The target was an ASCH domain-containing protein from an unclassified Sphingopyxis.

Target sequence: MLSFHGLIWVTRGEEKPLAGKWRAKGKKYRTGAYTLAILRGEHPDEPEMAVFDHLTIERIADGAEITLALTAEQIAAAQGPARPEIEHLVYRLRHHGAEVYSGLFSVHPRSSQVEAPRKLGDG

Starting nanobody, numbered sequentially along its chain: QVQLQESGGGLVQAGGSLRLSCAASGSSGTFLAMGWYRQAPGKQREFVAISHRGQSYYAGSVKGRFTISRDNAKNTVYLQMNSLEPEDTAVYYCNVFLRGRDYWGQGTQVTVSA

All structures and outcomes described here were predicted by a model, and none was measured in an experiment.

## Trial 1: Leu32Phe and Tyr57Ile

The binder's Leu32, in CDR1, lay against target Leu104, and its Tyr57, in CDR2, against target Leu7 and Pro117. Together, Leu32Phe and Tyr57Ile were computed to be unfavorable, so the starting design remained the running best.

Phe32 added target Glu42, Val90 and Gly103 to its contacts, and Ile57 met target Gly6 and Leu7. However, the binder shifted, and its framework Tyr37 lost target His108. That disturbance may have outweighed the local gains.

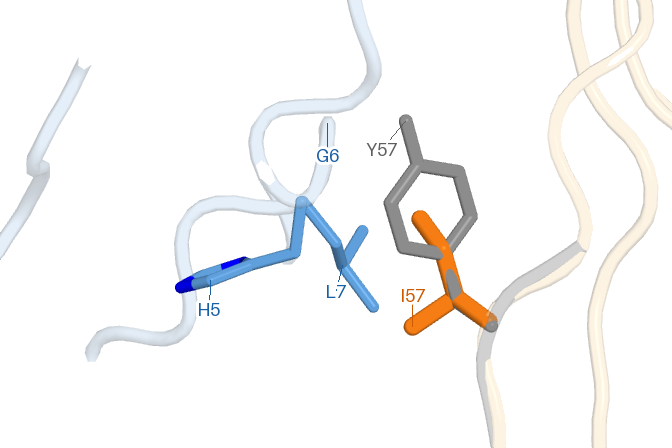
Tyr57Ile near target His5, Gly6 and Leu7 (blue), with the old side chain (gray) overlaid on the pose of the new one (orange). Dashes in these pictures mark polar contacts in a single prediction; the text goes by what most predictions agree on, which may be fewer bonds.

## Trial 2: His52Phe and Ser56Leu

In CDR2, His52 rested on target Gly6, Gly103 and Leu104 and hydrogen-bonded to the Leu104 backbone, while Ser56 had no stable contact. Combining His52Phe with Ser56Leu was computed to be favorable, and both were carried forward.

Phe52 covered the same residues without the hydrogen bond, and Leu56 only grazed target Pro117. A nonpolar ring plausibly suited this patch of glycines and leucine, although the trial did not separate the substitutions.

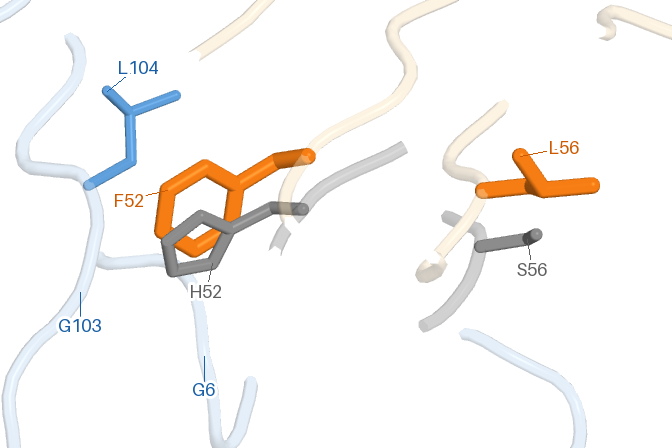
His52Phe and Ser56Leu, with target Gly6, Gly103 and Leu104.

## Trial 3: Tyr58Met and Asp102Ala

The backbone of binder Tyr58 paired with that of target Glu115, while Asp102, in CDR3, touched and hydrogen-bonded to target His88. Tyr58Met with Asp102Ala was computed to be unfavorable and was dropped.

Met58 paired instead with target Arg118 and touched Leu120, whereas Ala102 had no lasting contact. Either the altered pairing or the lost bonds to His88 could have been responsible.

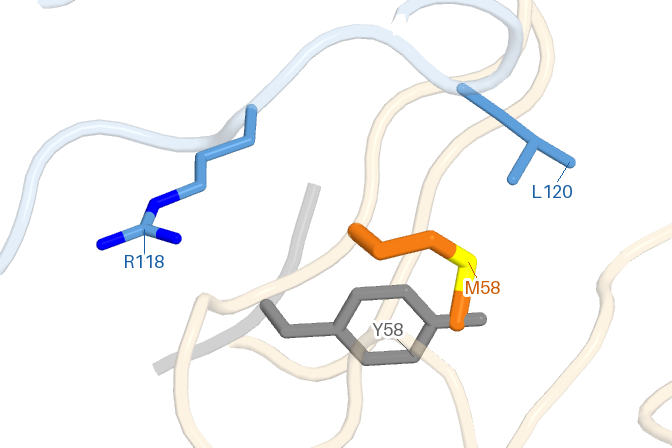
Tyr58Met, with target Arg118 and Leu120.

## Trial 4: Ile50Thr

Ile50, in CDR2, only brushed target His88 and Leu104. The substitution Ile50Thr was computed to be strongly unfavorable, and the binder could no longer be placed reliably on the target. With no new contacts to inspect, one possible explanation was that the smaller, more polar threonine removed hydrophobic support from the binding face.

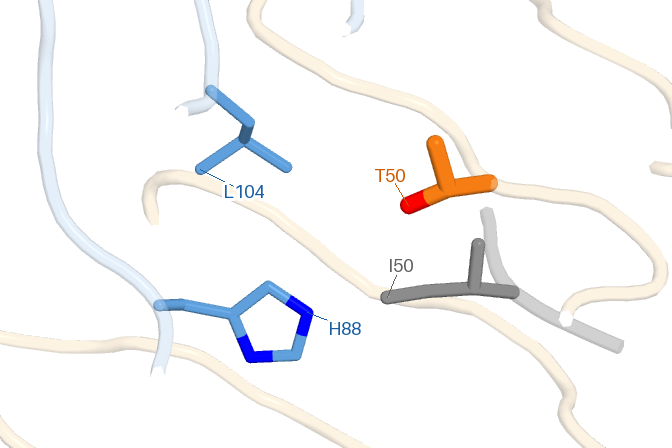
Ile50Thr, with target His88 and Leu104.

## Trial 5: Tyr57Leu

Tyr57Leu replaced a binder ring that lay against target Leu7, Val114 and Pro117. The change was computed to be unfavorable. Leu57 kept Pro117 and reached target Trp9 but left Leu7 and Val114, suggesting that a branched side chain fitted this surface less well than a flat ring.

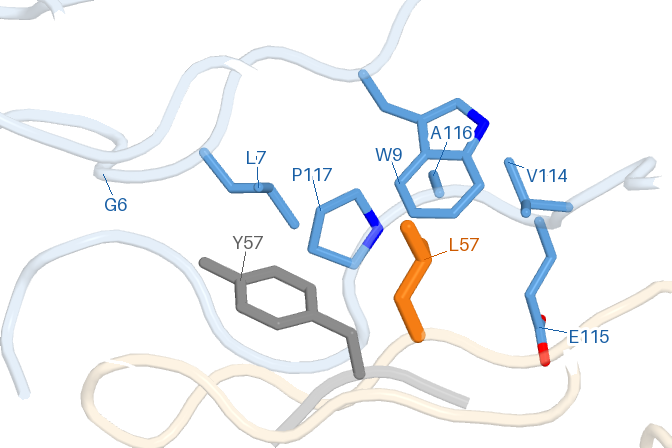
Tyr57Leu, with target Leu7, Trp9, Val114 and Pro117.

## Trial 6: Ile50Leu

Ile50Leu exchanged the binder's isoleucine, lightly touching target His88 and Leu104, for its isomer. Computed to be favorable, it joined the running best.

Leu50 kept those light contacts and also brushed target Leu7. Moving the branch farther from the backbone probably improved the fit while preserving the hydrophobic bulk that threonine lacked.

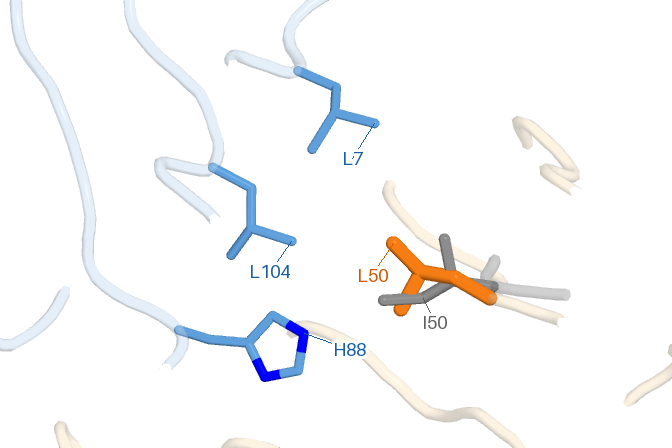
Ile50Leu, with target Leu7, His88 and Leu104.

## Trial 7: Tyr58Ile

Binder Tyr58 held target Glu115 through a hydrogen bond between their backbones. Tyr58Ile was computed to be neutral and was not kept.

Like methionine before it, Ile58 paired with target Arg118 and touched Leu120, while binder Phe47 and Tyr57 lost target Val114. The design appeared to trade one arrangement of the target's C-terminal stretch for a comparable one.

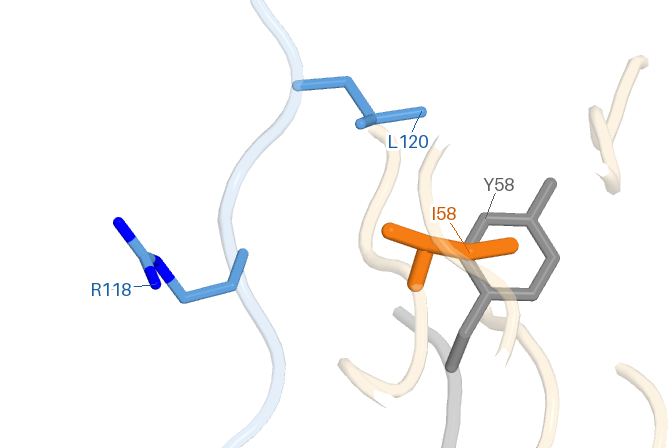
Tyr58Ile, with target Arg118 and Leu120.

## Trial 8: Tyr57Phe

Tyr57Phe removed the hydroxyl from the binder ring that now rested on target Leu7 and Val114. The computed outcome was essentially unchanged, so tyrosine stayed. Phe57 touched target His5 and Leu7. Set beside the leucine result, this suggested that the ring mattered more than its hydroxyl.

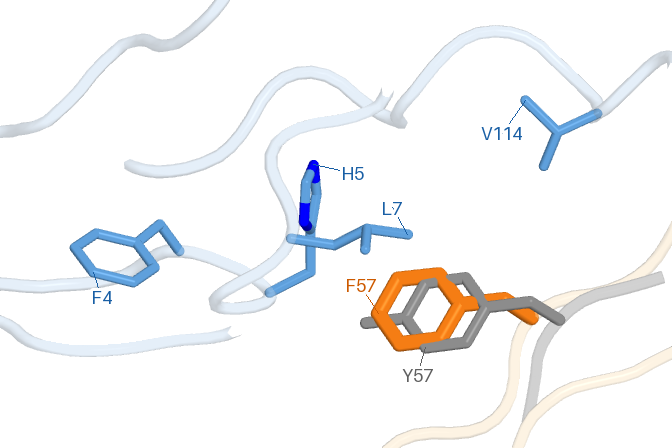
Tyr57Phe, with target His5, Leu7 and Val114.

## Trial 9: Arg53Lys and Arg99Tyr

Arg53, in CDR2, formed a salt bridge with target Glu42 and hydrogen-bonded to the backbone and side chain of target Ser102. Arg99, in CDR3, grazed target Glu46. The pairing of Arg53Lys and Arg99Tyr was computed to be unfavorable.

Lys53 retained only the backbone bond, and Tyr99 found no steady partner. Lysine's single amine probably could not replace arginine's broad guanidinium group despite the matching charge, though Arg99Tyr may also have contributed.

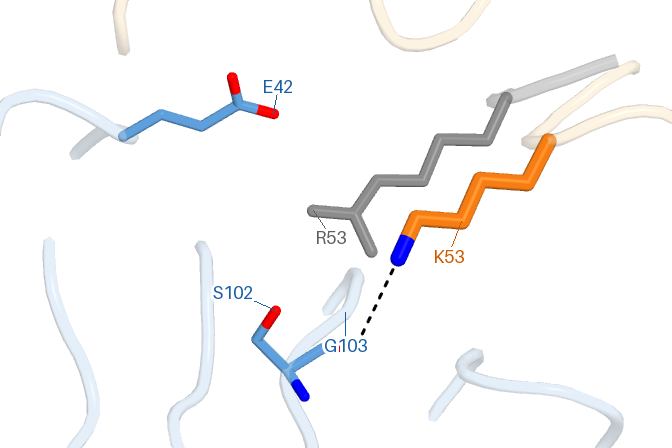
Arg53Lys, with target Glu42, Ser102 and Gly103.

## Trial 10: Tyr57Phe and Asn95Phe

Binder Tyr57 contacted target Leu7 and Val114, and Asn95, in CDR3, just reached target His88. Introducing Tyr57Phe alongside Asn95Phe was computed to be unfavorable.

Phe57 added target Pro117 and Phe95 pressed against His88, but binder Asp102 lost its bond to the His88 backbone. Because Tyr57Phe alone had been neutral, crowding by Phe95 was the likelier cause.

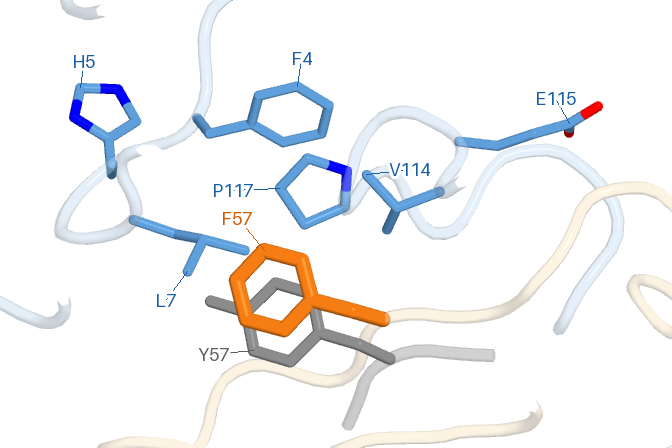
Tyr57Phe, with target Leu7, Val114 and Pro117.

## Trial 11: Phe52His

Phe52His restored the binder's original residue where phenylalanine covered target Gly6, Gly103 and Leu104. This reversal was computed to be strongly unfavorable.

His52 regained its bond to the Leu104 backbone and touched target Leu7 instead of Gly6, while binder Arg53 and Asp102 lost bonds to the side chains of target Ser102 and His88, respectively. With position 52 now isolated, the result supported a preference for a nonpolar ring. A hydrogen bond may not have repaid the cost of taking histidine out of water.

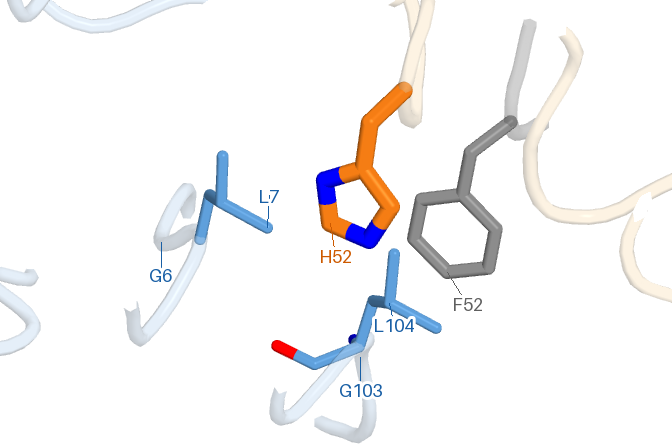
Phe52His, with target Gly6, Leu7, Gly103 and Leu104.

## Trial 12: Tyr57Arg

Tyr57Arg placed a positive charge where the binder's ring met target Leu7 and Val114. It was computed to be unfavorable. Arg57 kept only Leu7, and its flexible, charged side chain was presumably a poor match for these nonpolar neighbors.

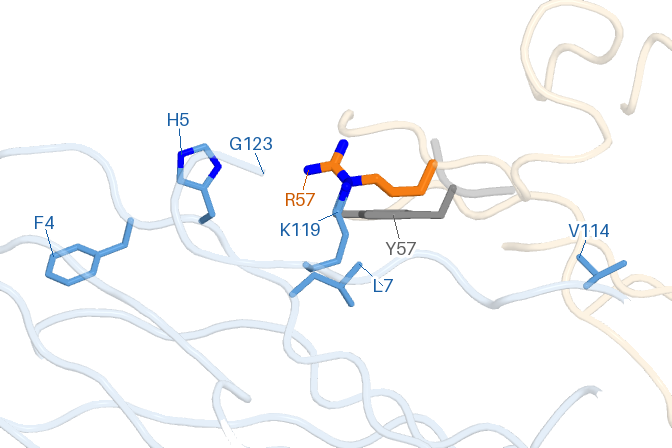
Tyr57Arg, with target His5, Leu7, Val114 and Lys119.

## Trial 13: Gln55Glu

Gln55, in CDR2, leaned on target His5. The effect of Gln55Glu was computed to be neutral, leaving the running best unchanged. The similarly shaped Glu55 kept that contact, so charge seemed to matter little here, although binder Tyr37 lost its hydrogen bond to target His88.

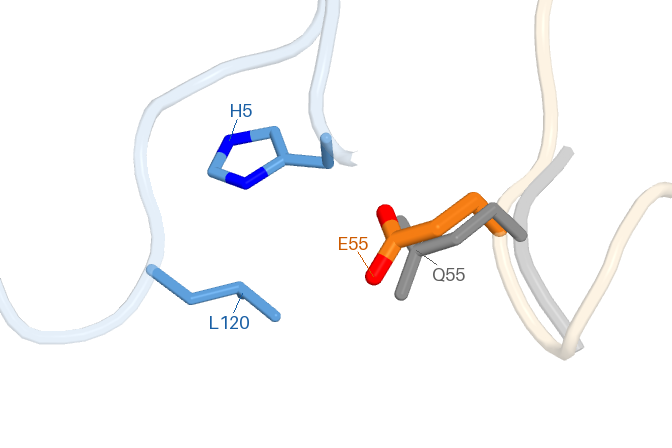
Gln55Glu, with target His5 and Leu120.

## Trial 14: Asp102Ala

Binder Asp102 lay against target His88 and hydrogen-bonded to its backbone and side chain. On its own, Asp102Ala was computed to be unfavorable.

Ala102 made no stable contact, and binder Phe97 lost target Leu89. The carboxylate therefore probably helped hold CDR3 against this target strand, which a methyl group could not do.

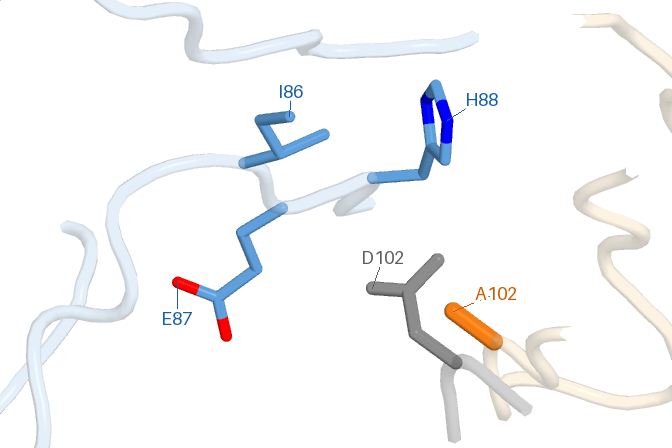
Asp102Ala, with target Ile86, Glu87 and His88.

## Trial 15: Gly100Val

Gly100, in CDR3, skimmed target Arg40 and Gly41. Adding a side chain through Gly100Val was computed to be unfavorable. Val100 lay against target Glu46, a poor partner for a nonpolar group, and it may also have restricted a bend that glycine allowed.

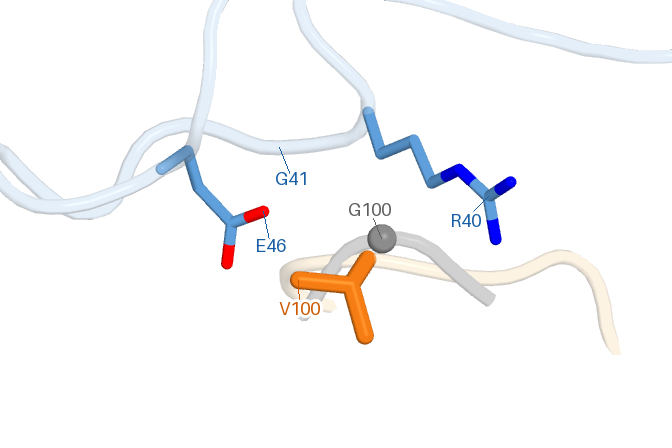
Gly100Val, with target Arg40, Gly41 and Glu46.

## Trial 16: Phe52Tyr and Tyr58His

Binder Phe52 covered target Gly6, Gly103 and Leu104, and binder Tyr58 paired with the backbone of target Glu115. Jointly, Phe52Tyr and Tyr58His were computed to be unfavorable.

His58 preserved the pairing, while Tyr52 bonded to the Leu104 backbone and lost Gly6. The resemblance to Phe52His again hinted that polarity was unwelcome at position 52, but a cost from His58 could not be excluded.

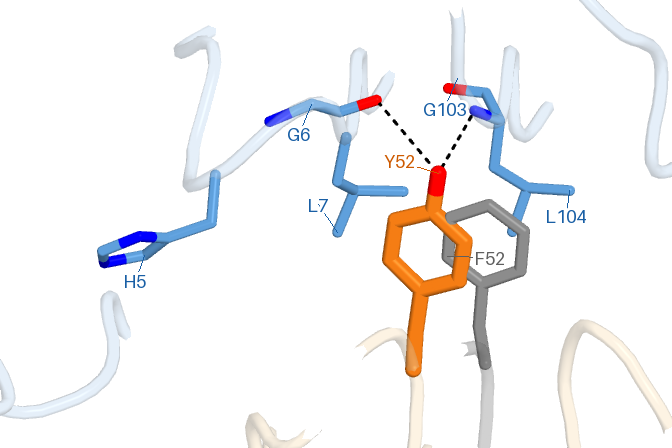
Phe52Tyr, with target Gly6, Gly103 and Leu104.

## Trial 17: Leu98Gly

Leu98, in CDR3, had no persistent contact with the target. Removing its side chain by Leu98Gly was computed to be favorable, giving a new running best.

Gly98 made no steady contact either. Elsewhere, binder Asn95 gained a hydrogen bond to target His88, while binder Tyr57 lost target Val114 and binder Lys63 lost a salt bridge to target Glu115. These changes did not clearly explain the gain, though glycine may have let the loop settle differently.

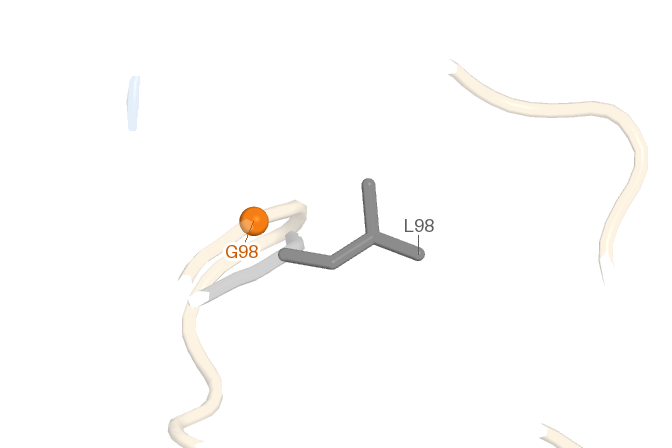
Leu98Gly, with no target residue close enough to be shown.

## The resulting design and the target's preferences

The best design overall carried Ile50Leu, His52Phe, Ser56Leu and Leu98Gly. It was computed to be far more favorable than the start, and its interface was predicted with confidence.

Final sequence: QVQLQESGGGLVQAGGSLRLSCAASGSSGTFLAMGWYRQAPGKQREFVALSFRGQLYYAGSVKGRFTISRDNAKNTVYLQMNSLEPEDTAVYYCNVFGRGRDYWGQGTQVTVSA

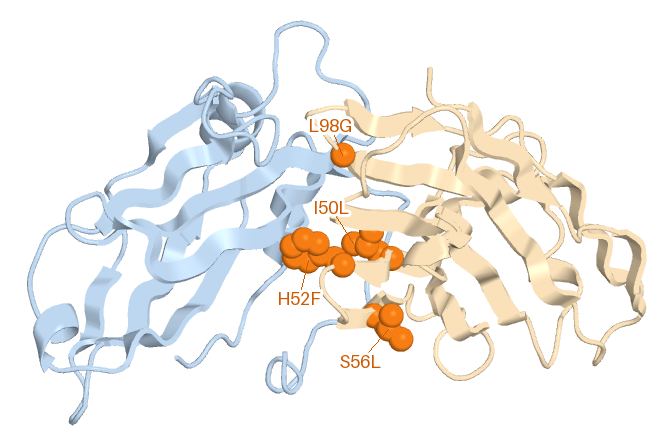
The final complex, with the target in pale blue, the binder in pale orange and the substituted side chains as orange spheres.

The predictions favored a binder with a nonpolar center: phenylalanine at 52 over target Gly6, Gly103 and Leu104, with leucine at 50 and an aromatic ring at 57 against target Leu7. Around it, they favored keeping Arg53 for target Glu42 and Ser102, and the compact, polar Asn95 and Asp102 for target His88. Glycine was preferred at binder positions 98 and 100. Positions 55 and 58 tolerated the single substitutions tried, and Leu56 was never tested alone.

Unvaried binder residues also carried the modelled interface. Tyr37, Arg45 and Trp104 surrounded target Ile86, Phe47 met target Trp9 and Val114, and Phe97 lay along target His88 to Val90.

The predictions argued against polar residues at binder positions 50 and 52, even when a hydrogen bond was gained, and against losing the ring at 57 or the carboxylate at 102. They also disfavored added bulk at 100 and, less certainly, at 95.